# Varying a minibinder against a PTS EIIA type-1 domain-containing protein

The target is a PTS EIIA type-1 domain-containing protein from Actinomycetes.

Target sequence: MSIAVYAPVSGTVAALTTVPDPVFSAGIVGPGWAVDPFPGGLTVLSPCTGVVKKATPHAYIIVTPEGHNVLVHLGVDTVKLKGQGFLSLVGDGREISAGQPIAVWNTSVAQKAELSICTPVVCMGKMLPTRLSLQAEAKIEAGKPLFTID

Starting binder sequence: DRIKPPKASYDKLDKAVEDKDLDLLLGTMRGMVIEAMKHPNARLRAQAVEDLKKTFAFYLSLFAKKRDQ

Here is the predicted structure of the unmutated complex.
Amino acid sequence: MSIAVYAPVSGTVAALTTVPDPVFSAGIVGPGWAVDPFPGGLTVLSPCTGVVKKATPHAYIIVTPEGHNVLVHLGVDTVKLKGQGFLSLVGDGREISAGQPIAVWNTSVAQKAELSICTPVVCMGKMLPTRLSLQAEAKIEAGKPLFTID
Amino acid sequence: DRIKPPKASYDKLDKAVEDKDLDLLLGTMRGMVIEAMKHPNARLRAQAVEDLKKTFAFYLSLFAKKRDQ
């Protein structure tokens, strides 16, 4: 059955091929889509209902009841910020709902460090196709359907 | 004829899964891809990327199964 994955941030939808990181752009981590967020102080929302498998300041893995591991990666190379600009609202093992806040993110910190704020949302280790719920380059509000896992 | 990643890279992948260290996992995978892409032969680069995707799918699966306990 198709599983909806929701936008964790508001912004412009982008294909993974545009992400400036080969682990995402070459399809290595898995299929999905990205959002280029509107910059500022963001409340990052969980893309799905499930359990937090791993939370770091800049990256979140949520496992759905169907067993899909959905990764939200806030920016590119943002591990270099050592948590600066991020406030995690959840930790490993936490049960969460789609649309629930999982982080607060001040994107200006990454931007001043000349790091991309592009936010890939991917299904880790899956080869199954994903289907975008709207057109590429469309604007999307956080919490709205981004793509489905078939 | 194939590009063979160094043993140290696999040791890091193993450690990332053992320690549930997502950043080490992604960083190691990134470094392995970047190194493979330095090869001057386009066919070998494409083949190496495909081989790495299979390896990474295995490690991503292991990472996803690793329990917190």

Nothing here was tested at the bench; the structures and all changes in binding are a model's predictions.

1. The first step combines D23N, K65Q and D68Q. The binder's Asp23 hydrogen-bonds to target His58 and rests against Val79, its Lys65 grazes target Lys53, and its Asp68 lies near the like charge of target Asp92. Predicted affinity falls, so the start remains the best design so far. Asn23 keeps the same partners, Gln65 still grazes the lysine, and Gln68 has no lasting contact. Losing the charge beside His58 may be the cost, but the replacements cannot be judged separately.

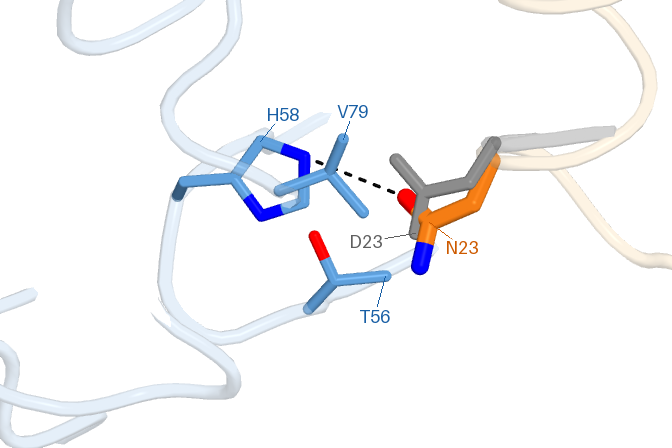
D23N beside target Thr56, His58 and Val79, with the old side chain in gray, the new one in orange and target residues in blue. Here and below, any dashes link polar atoms that lie close in one sampled model; the text counts only contacts that most of the models share.

2. L22A, R30H and F56I come together. On the binder's second helix, Leu22 touches target Ile61, while Arg30 lies against target Pro22 and forms a salt bridge with Asp21. On its third helix, Phe56 meets target Ile28. The combination is predicted to weaken binding greatly and is dropped. The model cannot place this binder reliably, so there are no new contacts to read. Shrinking two hydrophobic side chains while giving up a positive charge plausibly removes too much at once.

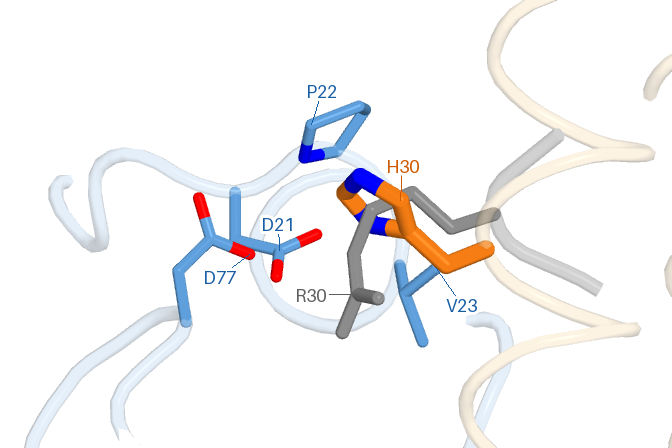
R30H with target Asp21, Pro22, Val23 and Asp77.

3. K66R alters a lysine on the binder's third helix that only brushes target Lys53. Predicted affinity is essentially unchanged, and Lys66 stays. The arginine lies more fully against that target lysine, and binder Asp68 is no longer near target Asp92. Any benefit may be offset by bringing positive side chains together.

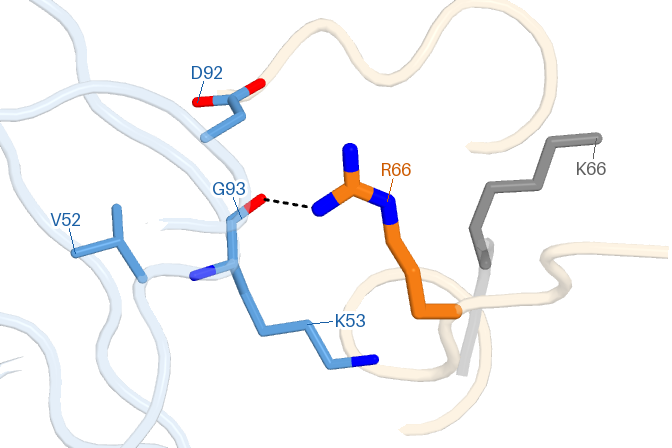
K66R with target Val52, Lys53, Asp92 and Gly93.

4. R67L replaces a third-helix arginine that has no consistent contact with the target. Predicted affinity rises sharply, making this the best design so far. Leu67 settles against target Lys53 and Lys54. Salt bridges form from binder Asp68 to target Lys53 and from binder Arg30 to target Asp77, while binder Phe63 eases off target Ile61. Lysine has a hydrocarbon stem beneath its charged tip, and leucine can probably use that surface where arginine would be repelled.

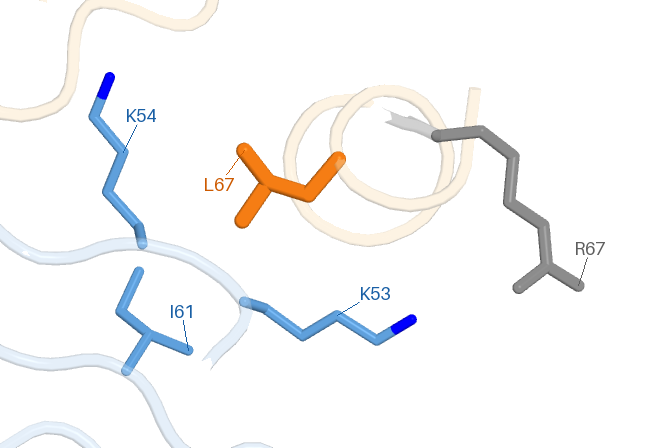
R67L with target Lys53, Lys54 and Ile61.

5. D68P puts proline near the end of the binder's third helix, in place of the aspartate now paired with target Lys53. The replacement is computed to be unfavorable, so Asp68 is retained. Proline makes only glancing contact with the lysine. The lost salt bridge is the likeliest cause, though proline may also disturb the helix.

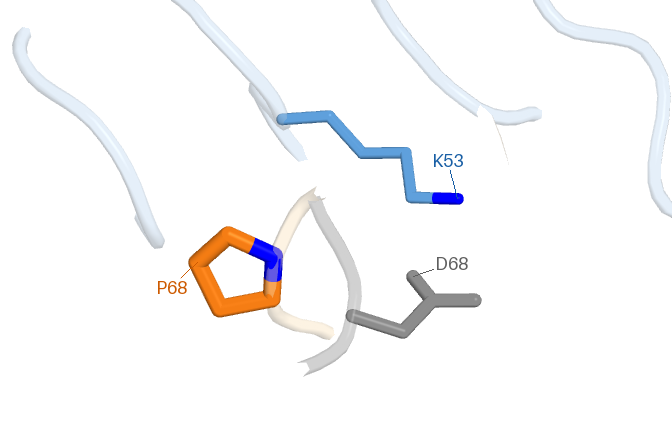
D68P with target Lys53.

6. This step makes K20E, L26V and F63V. Binder Lys20, in a loop, has a backbone hydrogen bond to target Lys54. Binder Leu26 lightly touches target Val23, Val29 and His73, and binder Phe63 skims target Ile61 and Met124. Together the replacements are predicted to weaken binding, and none is kept. The binder shifts on the target: Val26 meets target Val23, but Glu20 and Val63 find no stable partner, and binder Leu60 leaves target Val29 and Gly125. Contacts gained elsewhere apparently fail to compensate, and no single replacement can be blamed.

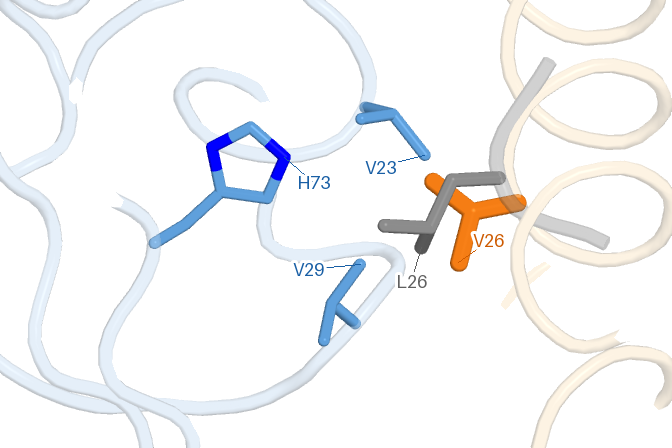
L26V with target Val23, Val29 and His73.

7. R30M exchanges the binder arginine that rests on target Pro22 and pairs with Asp77. Predicted affinity falls steeply, and the replacement is discarded. Methionine still touches Pro22, and binder Met29 picks up target Val23, but the salt bridge is gone. Since methionine is also long and flexible, the missing positive charge is probably what matters.

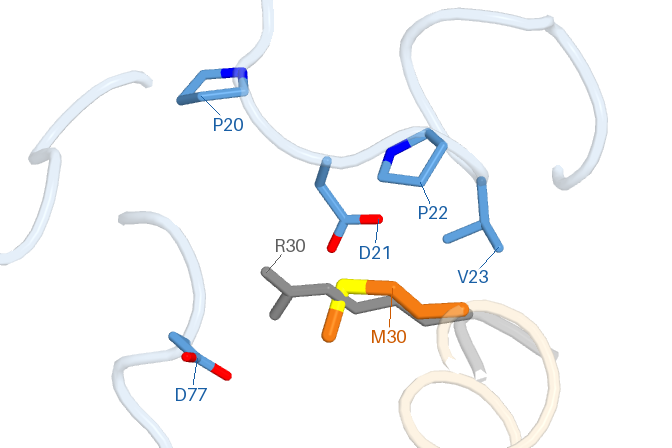
R30M with target Asp21, Pro22, Val23 and Asp77.

8. R30K, V33L and A64M are made at once. Binder Arg30 contacts target Pro22 and Asp77, binder Val33 sits on target Pro22 and Ile28, and binder Ala64 hardly reaches target Asn69. The set is predicted to strengthen binding and becomes the best design so far. Lys30 forms salt bridges with target Asp21 and Asp77, Leu33 covers target Pro22 and Val23, and Met64 extends to target Ile61, Asn69 and Met124. Better charge pairing and fuller hydrophobic contact could both contribute, though their shares are unknown.

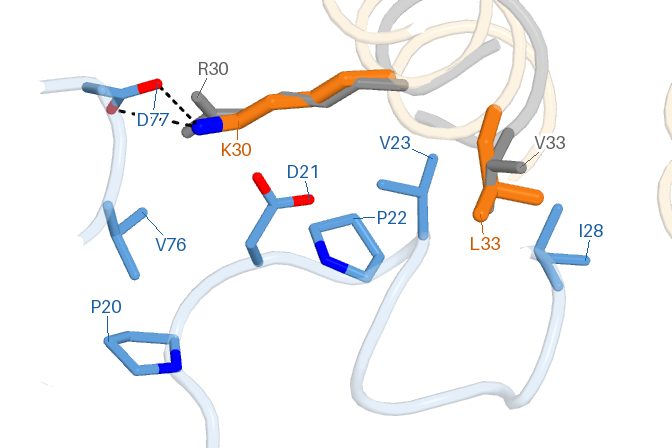
R30K and V33L with target Asp21, Pro22, Val23, Ile28 and Asp77.

9. M64Q puts a polar side chain where the binder's methionine meets target Ile61, Asn69 and Met124. The change is computed to be roughly neutral, and Met64 stays. Glutamine gives up Ile61, keeps Met124 and hydrogen-bonds to Asn69. With a similar reach, it seems to trade hydrophobic contact for a polar one of similar worth.

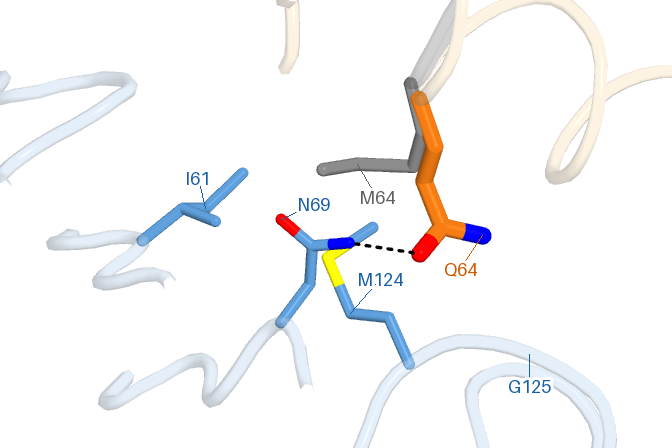
M64Q with target Ile61, Asn69, Met124 and Gly125.

10. K53E reverses the charge of the binder's own Lys53, a third-helix residue leaning on target Ile28. Predicted affinity holds about level, and the lysine is kept. Glutamate leans on Ile28 too, which suggests that this contact depends on the side chain's carbon stem more than on its charge.

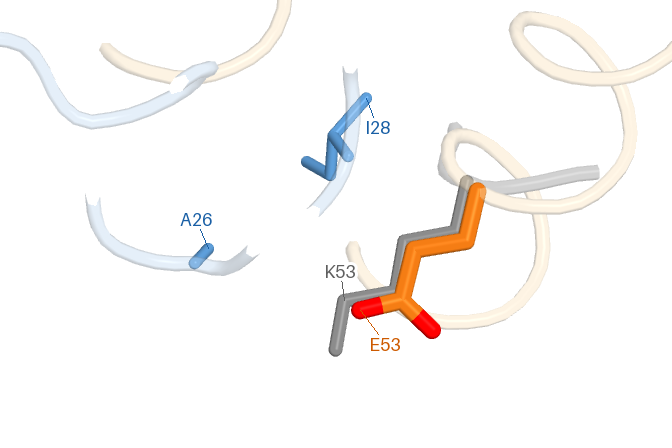
K53E with target Ala26 and Ile28.

11. S61F places an aromatic ring on the binder's third helix, where serine touches target Lys126. There is little change in predicted binding, so it is not adopted. Phenylalanine lies against target Met127 instead. Swapping one neighbor for another, probably at the rim of the interface, appears to bring no net gain.

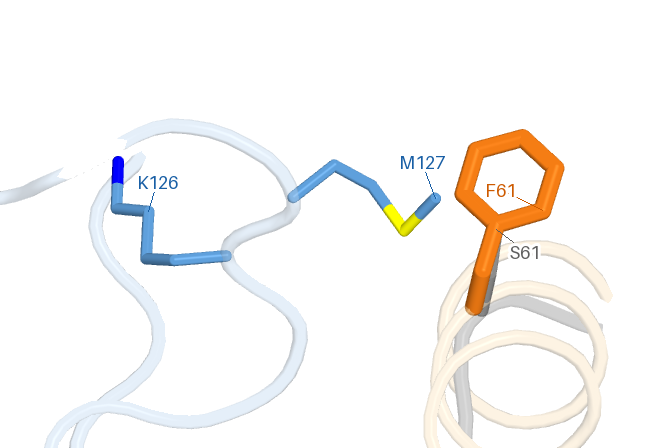
S61F with target Lys126 and Met127.

12. S61G removes the side chain of the same binder serine next to target Lys126. Predicted affinity stays about where it was, and Ser61 remains. Glycine makes no persistent contact with the target. Taken with the phenylalanine result, this implies that position 61 contributes little.

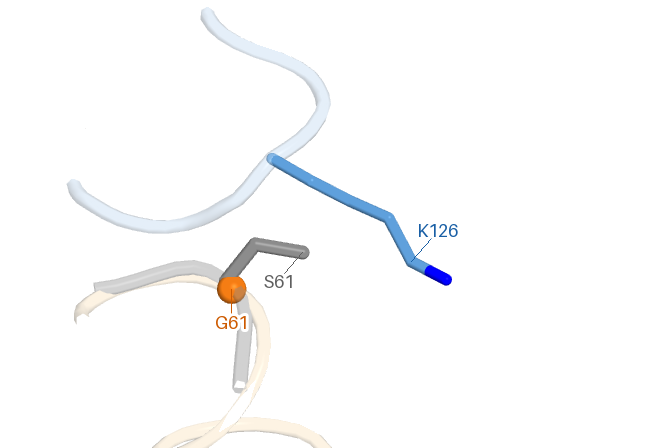
S61G with target Lys126.

13. K53R swaps the binder lysine resting on target Ile28 for another positive residue. The computed effect on binding is negligible, and the best design so far stands. Arginine keeps the Ile28 contact and adds a hydrogen bond to the backbone of target Ala26. Such a bond may gain little because it replaces bonds to water.

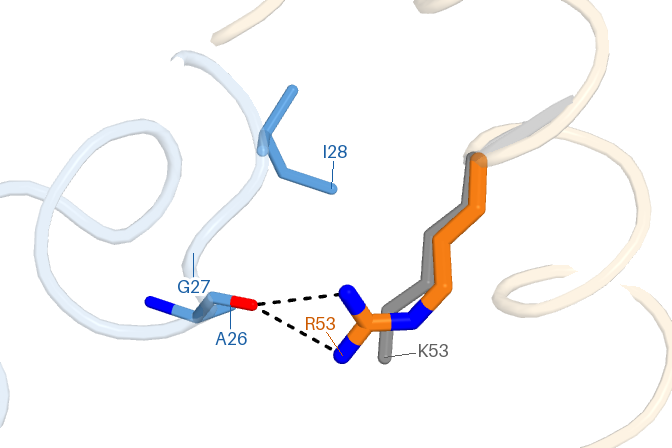
K53R with target Ala26, Gly27 and Ile28.

14. L60D introduces an acid on the binder's third helix, where leucine only skims target Ile28, Val29 and Met124. It is computed to be favorable and joins the best design so far. Asp60 sits against target Met124 and Gly125. Nearby, binder Met29 moves from target Val23 to Ile28, binder Lys53 gains target Gly27, and binder Phe56 gains target Val29. No salt bridge or hydrogen bond explains the result; perhaps the shorter side chain lets its neighbors seat more closely.

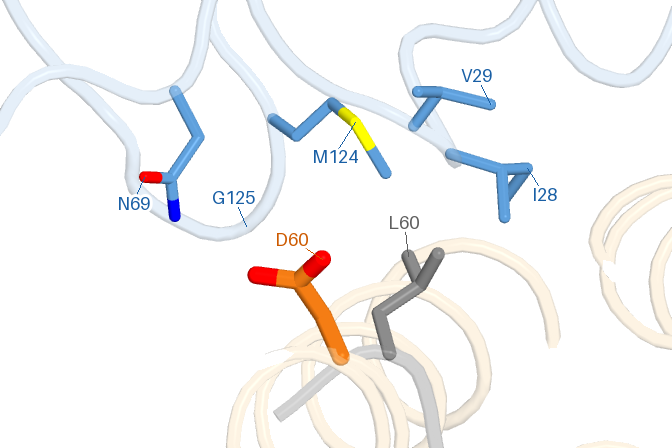
L60D with target Ile28, Val29, Asn69, Met124 and Gly125.

15. M64L replaces the binder methionine that now lies across target Lys53, Ile61 and Asn69. This is predicted to weaken binding, so Met64 is retained. Leucine touches target Ile61, Asn69 and Met124 and has a backbone hydrogen bond to target Lys53, but the contacts that binder Met29, Lys53 and Phe56 gained in step 14 disappear. Because unbranched glutamine was tolerated earlier, leucine's shorter, branched shape may be changing how the helix sits.

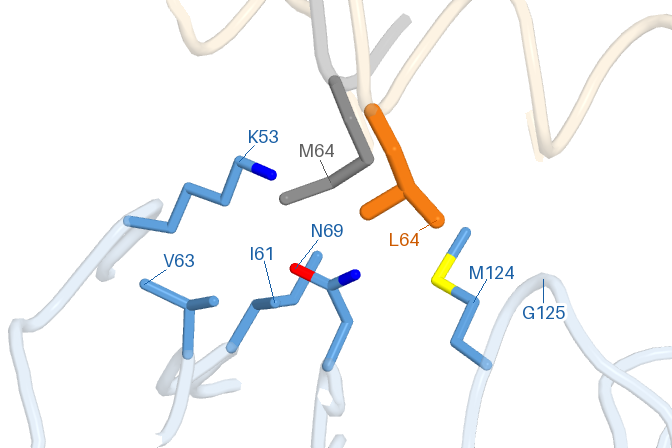
M64L with target Lys53, Ile61, Asn69 and Met124.

16. L33F enlarges the binder's second-helix residue that contacts target Pro22 and Ile28. Predicted affinity scarcely moves, and Leu33 stays. The ring keeps those partners and also reaches target Ala26. There seems to be room for a larger hydrophobic group, but leucine may already cover the useful surface.

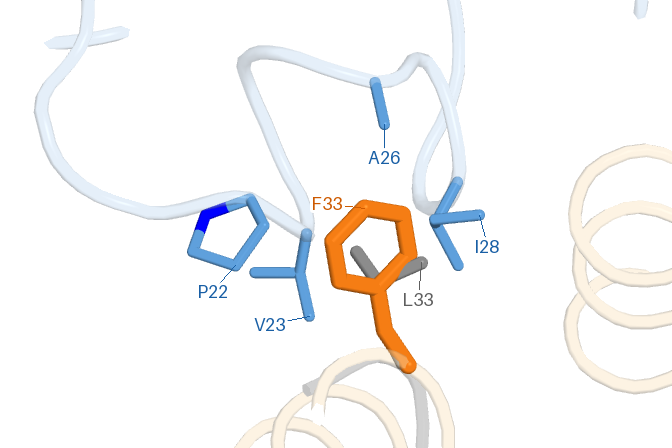
L33F with target Pro22, Val23, Ala26 and Ile28.

17. K30I puts a branched hydrophobic residue in place of the binder lysine that touches target Val23 and pairs with Asp21 and Asp77. The replacement is computed to be strongly unfavorable and is rejected. Isoleucine retains only Val23, and contacts slip at binder Met29, Phe56 and Met64. As with methionine in step 7, hydrophobic contact apparently cannot stand in for a positive charge beside these aspartates.

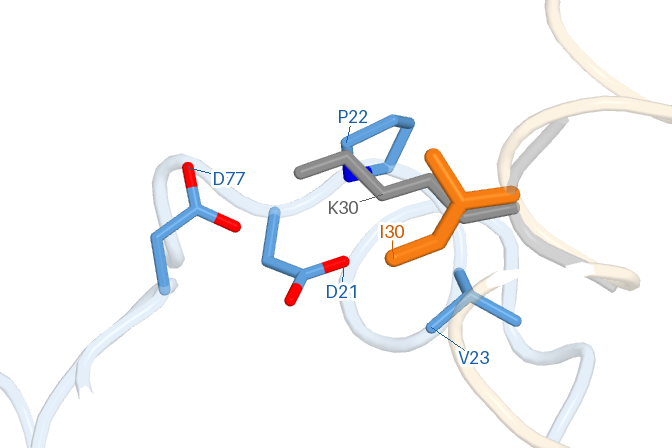
K30I with target Asp21, Pro22, Val23 and Asp77.

18. L22F changes the binder leucine that rests against target Ile61. Binding is predicted to be much the same, and Leu22 is kept. Phenylalanine spreads over target Ile61, Leu71 and Met124, while binder Ala57 closes on target Gly125. The ring suits this hydrophobic patch chemically, and the contacts do not explain why wider coverage brings no gain.

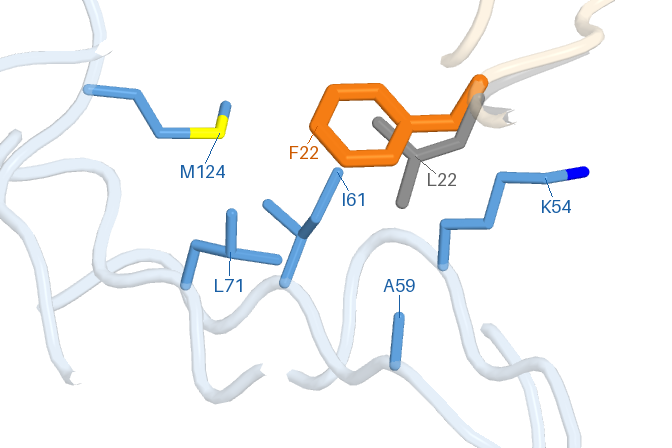
L22F with target Lys54, Ala59, Ile61, Leu71 and Met124.

19. A57Y adds bulk on the binder's third helix, where alanine just brushes target Gly125. Predicted affinity shows no clear change, so Ala57 remains. Tyrosine lies against target Gly125 and Met127, and binder Leu22 gains target Lys54. As in step 11, reaching Met127 with a ring seems to be worth little.

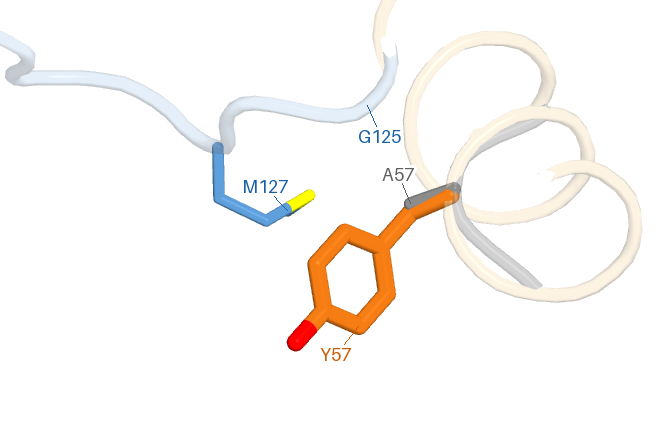
A57Y with target Gly125 and Met127.

The best design overall is the one from step 14, carrying R30K, V33L, L60D, A64M and R67L. Its predicted binding is much stronger than that of the start, and its interface is modelled with confidence.

Final binder sequence: DRIKPPKASYDKLDKAVEDKDLDLLLGTMKGMLIEAMKHPNARLRAQAVEDLKKTFAFYDSLFMKKLDQ

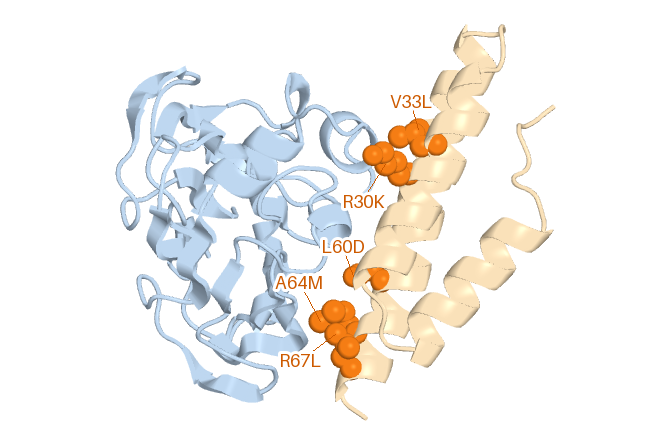
The whole final complex, with the target in pale blue, the binder in pale orange and the side chains that differ from the start as orange spheres.

The predictions favor, first, a binder that matches the target's charged patches. Position 30 needs a long, positive side chain, lysine or arginine, facing target Asp21 and Asp77. Beside target Lys53 and Lys54, leucine does far better than arginine at binder position 67, and an aspartate at 68 supplies a salt bridge.

Between these patches, the favored interface is largely hydrophobic. Binder Met29, Leu33 and Phe56 gather around target Ile28, while binder Leu22 and Met64 cover target Ile61. Position 64 appears to prefer a long, unbranched side chain, and position 60 does better with aspartate than with leucine. The hydrogen bonds from binder Asp23 to target His58 and from the backbone of binder Lys20 to target Lys54 look worth preserving, although those residues, like Phe56, were only changed alongside others.

The predictions argue against an uncharged residue at binder position 30, leucine at 64, proline at 68, and trimming several interface side chains together. They are largely indifferent to the charge at binder position 53 and to aromatic rings at 22, 33, 57 and 61, where a larger side chain does not by itself raise predicted affinity.